# Antibody substitutions at the surface of an Alteromonas antitoxin-domain protein

A tyrosine, the penultimate residue of the chain, marked one edge of the site on the target, an Alteromonas protein containing an antitoxin Xre/MbcA/ParS-like toxin-binding domain. All structures and binding effects described here were computed, not measured.

Target: MTNAELVELLGISVSTLSRRANAGKLGVGESEKVVRLVQMINAGITLFDGNKEKAMSWLKSPSRGLNGIQPITMISTYAGTSEVLAFIGRLEHGVYC

Starting antibody Fv: VH: EVQLVESGGGLVQPGGSLRLSCAASGFTISKYDFSWVRQAPGKGLEWVSVISSKGNTNYADSVKGRFTISRHNSKNTLYLQMNSLRAEDTAVYYCARDVSKKNVWGQGTTVTVSS VL: DIVMTQSPSFLSASVGDRVTITCRASQGDGGAIDAWYQQKPGKAPKLLIYAATIRTSGVPSRFSGSGSGTEFTLTISSLQPEDFATYYCQQVNSDPRLTFGQGTKLEIK

Predicted complex (target, then binder):
């Protein structure tokens, strides 16, 4: 994942991200988004049997099962993240897992 | 090896009943969804029924009220009880696990409904 | 009920051709899973693609899926002799219903 992609997903500027990373500090909202991002990436990697490249490609691509939304952008809310994790669960284990 | 094996097909008269079985091996059925799918001779695939891991069921309109899908976790087996059979129910019947990364199909069992 | 309309019903092509099969659902469903199956005579169907774009393990990269709105497609980028088969689309919705298209028979010239 590029720094530009992180900036867009976290909703902070490149300079802000760089400054806070250098100081070792993220705000509460930024930290919560990072946690959701890690959860989603890990679920995607599991779906693709450990293939990080395929998982990231899928997470960055519009998904028809998510109304054309890129899964990775849905980390902006807990509800969006939960929706993606549930969808991945259905893809992993079936419709009503 | 993960397998599904259907059985219980055969020749039956219209109005008759059959129970199909789908025996699973190499995995435990309790946490998966399953479906029955049939294919009439020379025709396409037709979804028949689904049962979720939580026991929720649904049926195609053509079989609703006549067919009942069930699972028996201790026997590691799915069933399709077919009542009031009609000529149009003649098909190869497949059971399948999930529409997911873990999809598995059986080989099918043939049901023929004829006088 | 959702009606799945698959086209074409029959397709004749040469080895090496790019072929595209289209499926259209009568309604969109935001939670739906779209799938493509390959079936050879006398065999059970084999899941090729699920969630419109994800190849099942062992499926060659020449098979790809895409879709937007109510339409989704299967593409074979360079047709091989072993790809001679019938192809079915399927949509699984939250109700759940598992509706198949009518099928596309692919013959190699």

Numbering is sequential along each chain, and residues without a heavy-chain or light-chain label belong to the target. Each mutant was compared with the parent sequence, the best design up to that point, and its substitutions were discarded unless it became the new parent.

## Light-chain G31W, V92F and S94V

Light-chain G31 grazed G65 and R90, light-chain V92 packed against V95, and the backbone of light-chain S94 hydrogen-bonded to Y96. Predicted affinity was lower for this mutant. It could not be placed reliably, so crowding by the larger side chains was only a possibility.

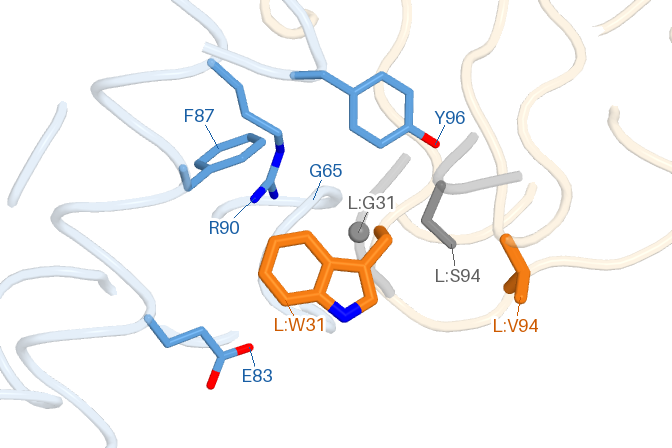
Light-chain G31W and S94V are overlaid on the parent pose near G65, R90 and Y96, with old side chains gray, new ones orange and target residues blue. The close-ups each come from a single predicted structure, whose polar contacts are dashed; the text counts only contacts that most of the models share.

## Light-chain Y50I and Q91R

Light-chain Y50, a framework residue, rested on L91, while light-chain Q91 brushed R64. The mutant was expected to be a weaker binder. Its pose was uncertain, though an arginine introduced near R64 might have been repelled.

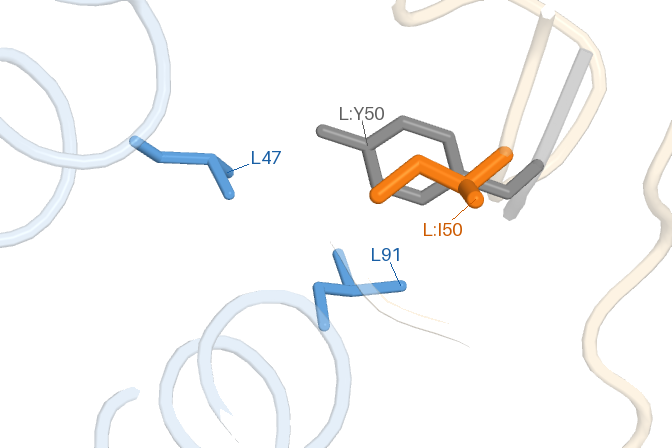
Light-chain Y50I is shown with L47 and L91.

## Light-chain A32V, I33Q and S94F

Light-chain A32 lay at the fringe of G65 and F87, light-chain I33 packed against R90 and L91, and light-chain S94 bonded to Y96. Predicted affinity fell, and no dependable pose emerged. Polar glutamine may have suited the leucine surface poorly.

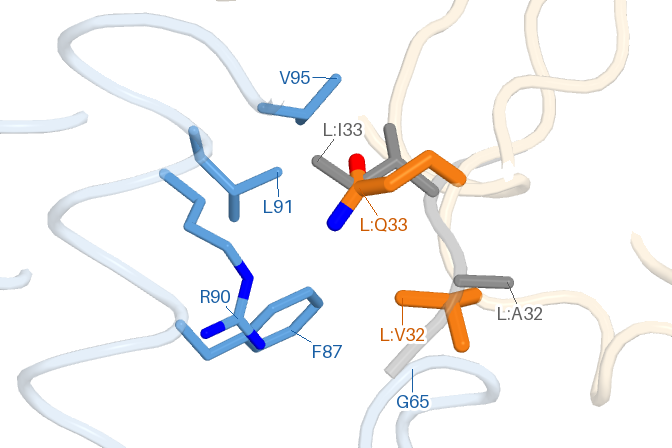
Light-chain I33Q and A32V are shown with G65, F87, R90 and L91.

## Light-chain A51K, S94R and P96V

Light-chain A51 sat against L91, and light-chain S94 and P96 both contacted Y96. A weaker binder was predicted, with its placement unresolved. Burying lysine against a hydrophobic helix was one plausible cost.

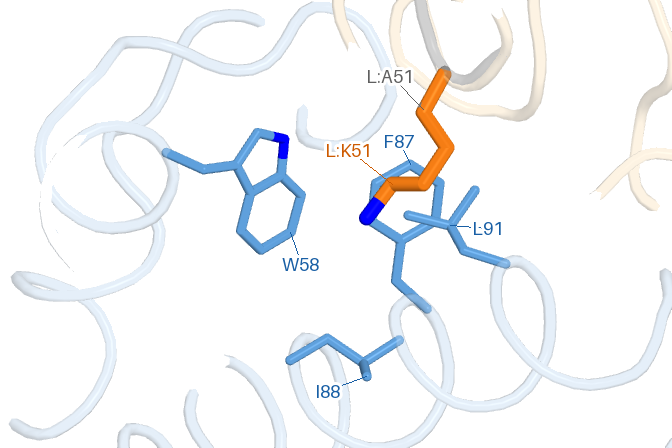
Light-chain A51K is overlaid on the parent pose near W58, F87, I88 and L91.

## Light-chain D34E and P96G

Light-chain D34 formed a salt bridge with R64, and light-chain P96 packed against Y96. Predicted affinity was lower. No trustworthy model showed why, although glycine might have loosened CDR-L3.

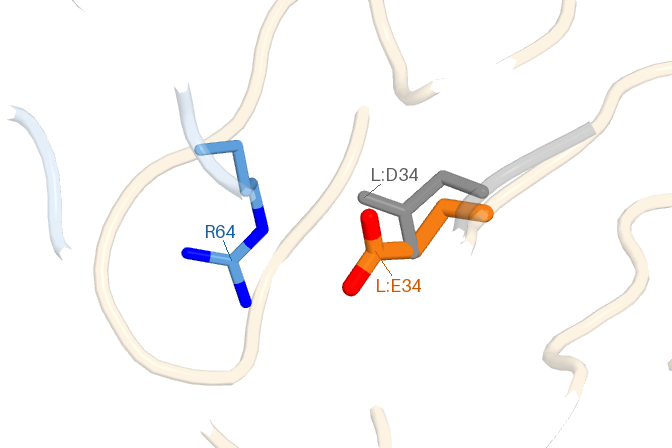
Light-chain D34E is shown with R64.

## Heavy-chain S100A and light-chain S94K

Heavy-chain S100 packed against L91, and light-chain S94 made its backbone hydrogen bond to Y96. The mutant was expected to be a much stronger binder and became the parent sequence. Alanine kept the L91 contact, whereas lysine had no persistent partner. Removing a hydroxyl beside leucine may have helped, but the contacts did not explain so large a gain.

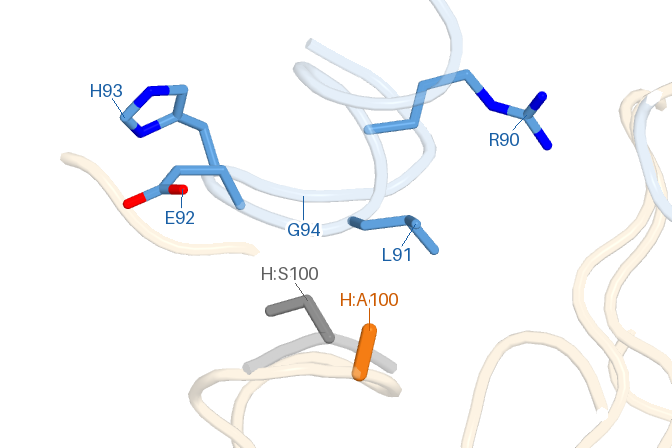
Heavy-chain S100A is shown with R90 through G94.

## Heavy-chain D98I and light-chain G30R

Heavy-chain D98 now only skimmed L91, G94 and V95, as light-chain G30 did G65 and N67. Predicted affinity was higher, and both substitutions were carried forward. The arginine packed against N67 and formed a salt bridge with E83, a plausible source of the gain. The isoleucine made no lasting contact, but may have helped by removing a charge near nonpolar residues.

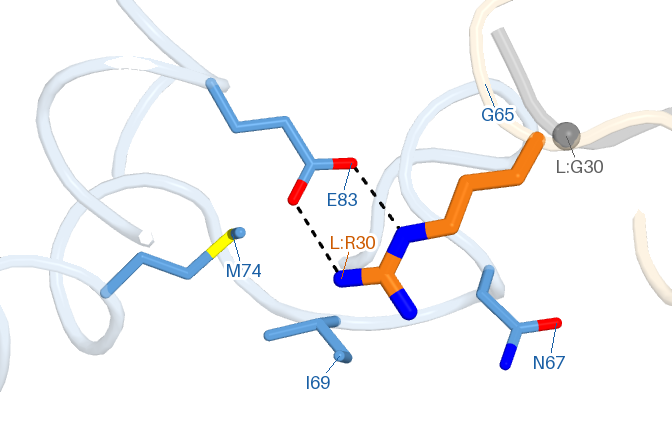
Light-chain G30R is shown with G65, N67 and E83.

## Heavy-chain D33N with light-chain G31N and T53I

Heavy-chain D33 packed against G94 and Y96 and hydrogen-bonded to the Y96 backbone. Light-chain G31 bonded through its backbone to G65 and R90, and light-chain T53 grazed W58. Predicted affinity dropped sharply. The heavy-chain asparagine kept the hydrogen bond but lost the packing, while the light-chain asparagine gained R90 contacts but lost G65. These losses perhaps outweighed the isoleucine's new packing on W58.

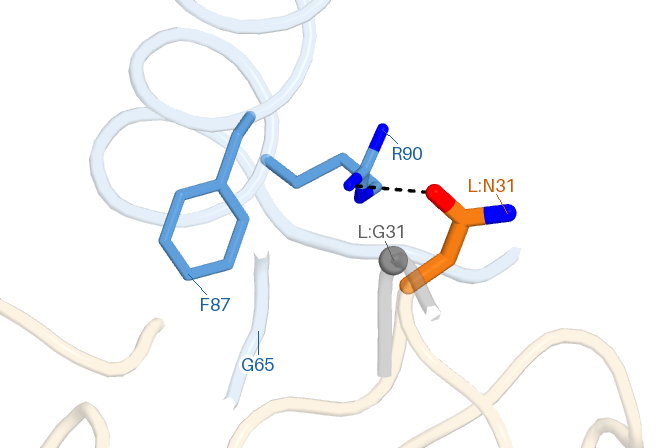
Light-chain G31N is shown with G65, F87 and R90.

## Heavy-chain A100E with light-chain Y50I and T53S

Heavy-chain A100 touched L91 lightly, light-chain Y50 packed against it, and light-chain T53 bordered W58. This mutant was expected to be a far weaker binder. Isoleucine still reached L91 and serine still grazed W58, but glutamate lay near E92 without a firm partner, suggesting charge repulsion. Neighboring heavy-chain K101 also lost its hydrogen bond to T46.

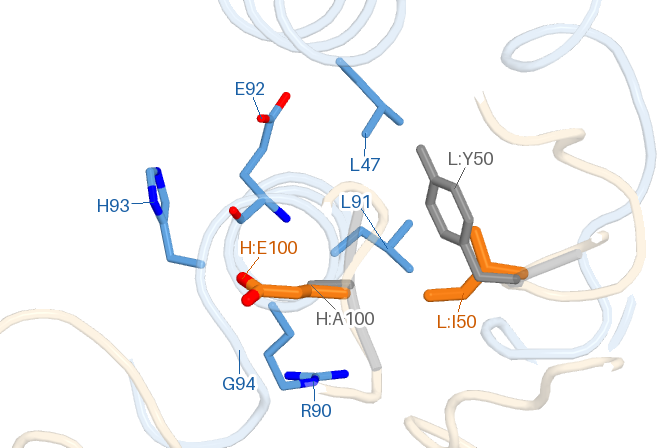
Heavy-chain A100E and light-chain Y50I are shown with L47, L91 and E92.

## Heavy-chain D33E and V99M with light-chain I54L

Heavy-chain D33 engaged G94 and Y96, heavy-chain V99 brushed G94, and light-chain I54 packed against F48 and W58. Predicted affinity was much lower. Glutamate and leucine preserved the earlier contacts, methionine reached E92 and H93, and CDR-H2 gained bonds to C97. The contacts thus left the decline unexplained.

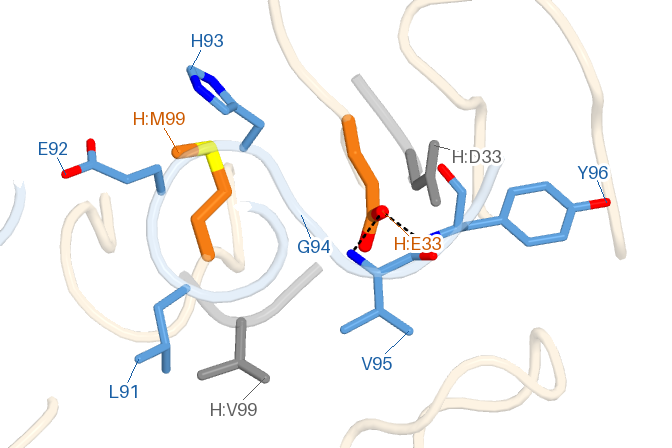
Heavy-chain D33E and V99M are shown with L91 through Y96.

## Heavy-chain A100K and K101N

Heavy-chain A100 grazed L91. Heavy-chain K101 formed salt bridges with D49 and E92, hydrogen-bonded to the backbones of T46, L47 and L91, and packed against L47 and E92. A much weaker binder was predicted. The new lysine took over both salt bridges but not the T46 bond or L47 packing, and asparagine bonded only to D49. Shifting the charge by one position apparently reproduced the arrangement imperfectly.

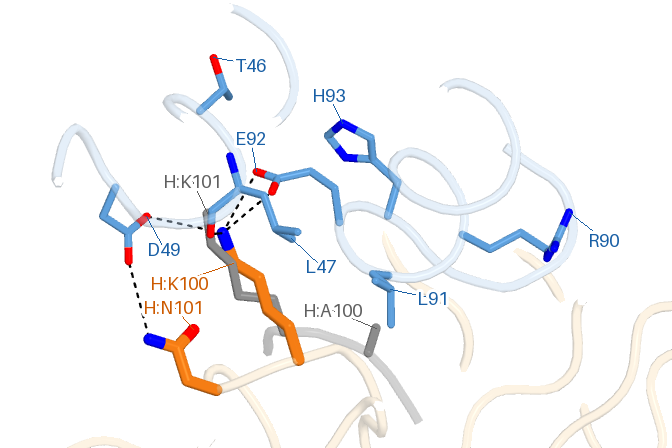
Heavy-chain A100K and K101N are shown with T46, L47, D49 and E92.

## Heavy-chain I98H and K101V

Heavy-chain I98 had no stable partner, whereas heavy-chain K101 bridged D49 and E92. Predicted affinity fell steeply. Histidine merely brushed G94, and valine kept only the L47 packing and L91 backbone bond. Heavy-chain K102 paired with D49 instead, but probably could not replace an amine held between acids and backbone carbonyls.

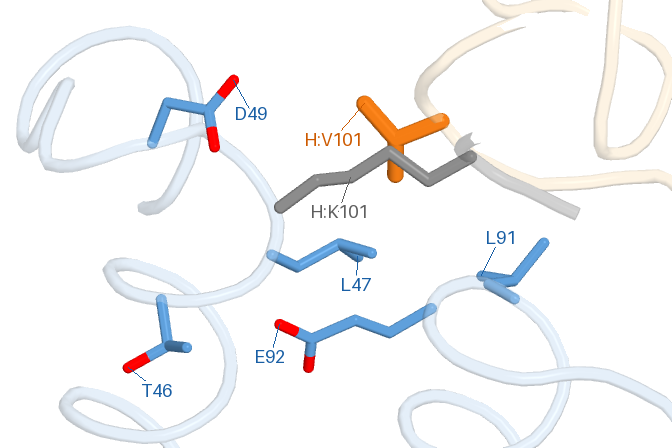
Heavy-chain K101V is shown with L47, D49 and E92.

## Heavy-chain Y32G and light-chain I54A

Heavy-chain Y32 made no sustained target contact, and light-chain I54 covered F48 and W58. The mutant was expected to be a substantially weaker binder. Alanine reached F48 but not W58, likely leaving the aromatic patch less buried. Glycine, also out of contact, might have destabilized CDR-H1.

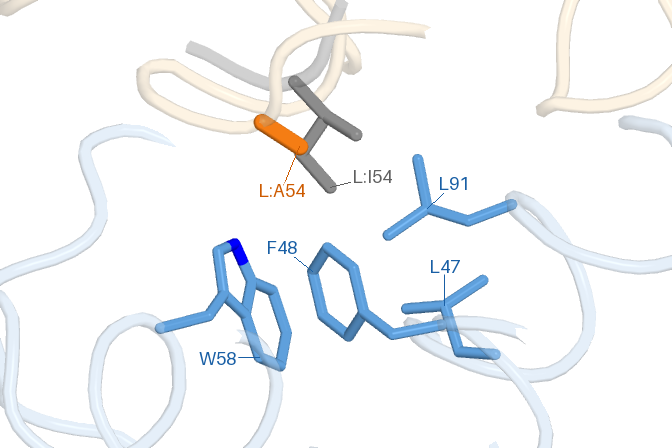
Light-chain I54A is shown with F48 and W58.

## Light-chain I33V and D34E

Light-chain I33 packed against F87, R90 and L91, while light-chain D34 both packed and paired with R64. Predicted affinity was far lower. Valine retained only L91. Glutamate kept the salt bridge, but neither it nor light-chain F72 still packed against R64. Side-chain length therefore seemed to matter even when chemistry was conserved.

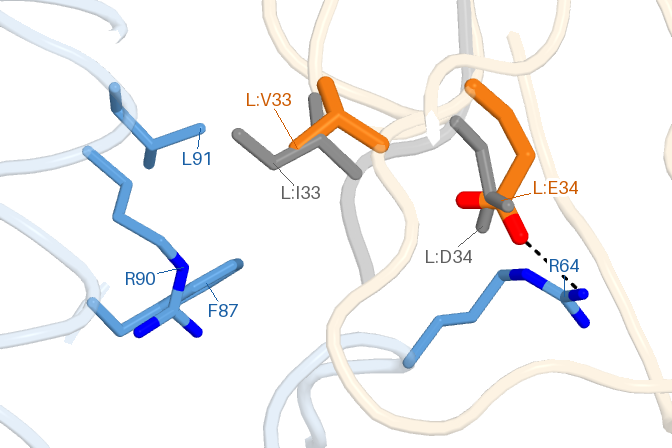
Light-chain I33V and D34E are shown with R64, F87, R90 and L91.

## Heavy-chain V99L and light-chain I33S

Heavy-chain V99 skimmed G94, and light-chain I33 spanned F87, R90 and L91. A large loss of affinity was predicted. Leucine gained packing on H93, but serine only grazed L91. As with valine, the smaller side chain probably left this helix insufficiently covered.

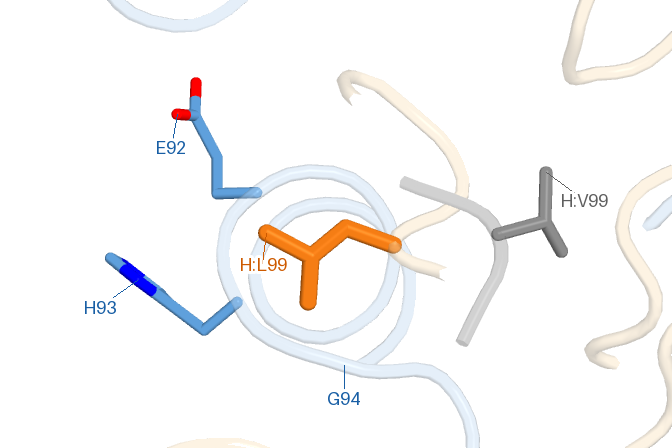
Heavy-chain V99L is shown with E92, H93 and G94.

## Heavy-chain S53V and K102R with light-chain L98S

None of the original residues contacted the target consistently. The mutant was expected to be a stronger binder and replaced the parent sequence. Valine packed against V95 and arginine formed a salt bridge with D49, while the new serine remained out of contact. Contacts around Y96 also shifted, with heavy-chain V99 gaining a backbone hydrogen bond. The added nonpolar and ionic pairings may both have contributed.

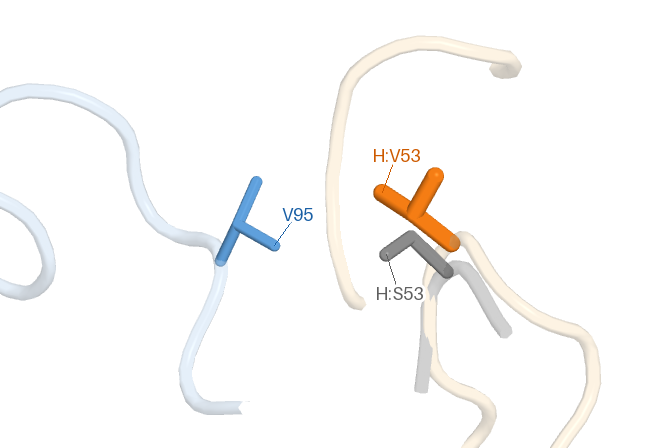
Heavy-chain S53V is shown with V95.

## The resulting design

The best design carried heavy-chain S53V, D98I, S100A and K102R and light-chain G30R, S94K and L98S. Its interface was modelled with confidence, and its predicted affinity was far higher than that of the starting antibody.

Final sequence: VH: EVQLVESGGGLVQPGGSLRLSCAASGFTISKYDFSWVRQAPGKGLEWVSVISVKGNTNYADSVKGRFTISRHNSKNTLYLQMNSLRAEDTAVYYCARIVAKRNVWGQGTTVTVSS VL: DIVMTQSPSFLSASVGDRVTITCRASQGDRGAIDAWYQQKPGKAPKLLIYAATIRTSGVPSRFSGSGSGTEFTLTISSLQPEDFATYYCQQVNKDPRSTFGQGTKLEIK

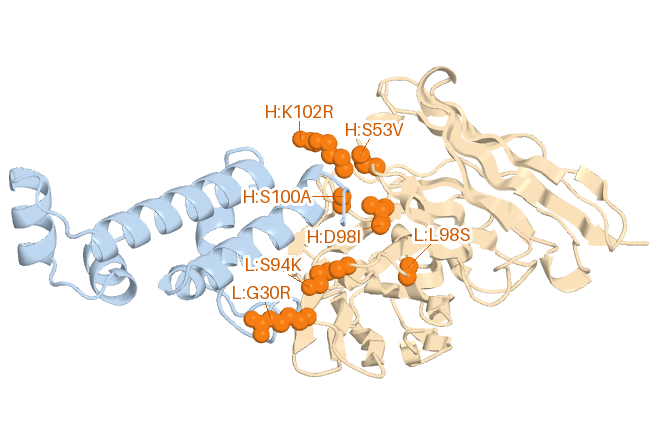
The final complex is shown with the target pale blue, the antibody pale orange and substituted side chains as orange spheres.

## What the predictions favored

No substitution was tested alone, so these preferences were inferences. The predictions favored positive charge facing the target's acids: lysine at heavy-chain 101 between D49 and E92, arginine at heavy-chain 102 beside D49, and arginine at light-chain 30 reaching E83. R64 was best matched by aspartate at light-chain 34.

Nonpolar surfaces favored isoleucine at light-chain 33 against F87 and L91 and at light-chain 54 against F48 and W58, with light-chain Y50 and A51 also covering L91. The target's G94–Y96 segment was held by backbone hydrogen bonds from heavy-chain D33 and by packing from heavy-chain V53 and I98. Glycine at light-chain 31 and alanine at heavy-chain 100 suited their positions.

The predictions disfavored mutants that moved or removed the central lysine, placed an acid near E92, or shortened either light-chain isoleucine. Even conservative replacements of the contacting aspartates appeared only in designs expected to bind more weakly.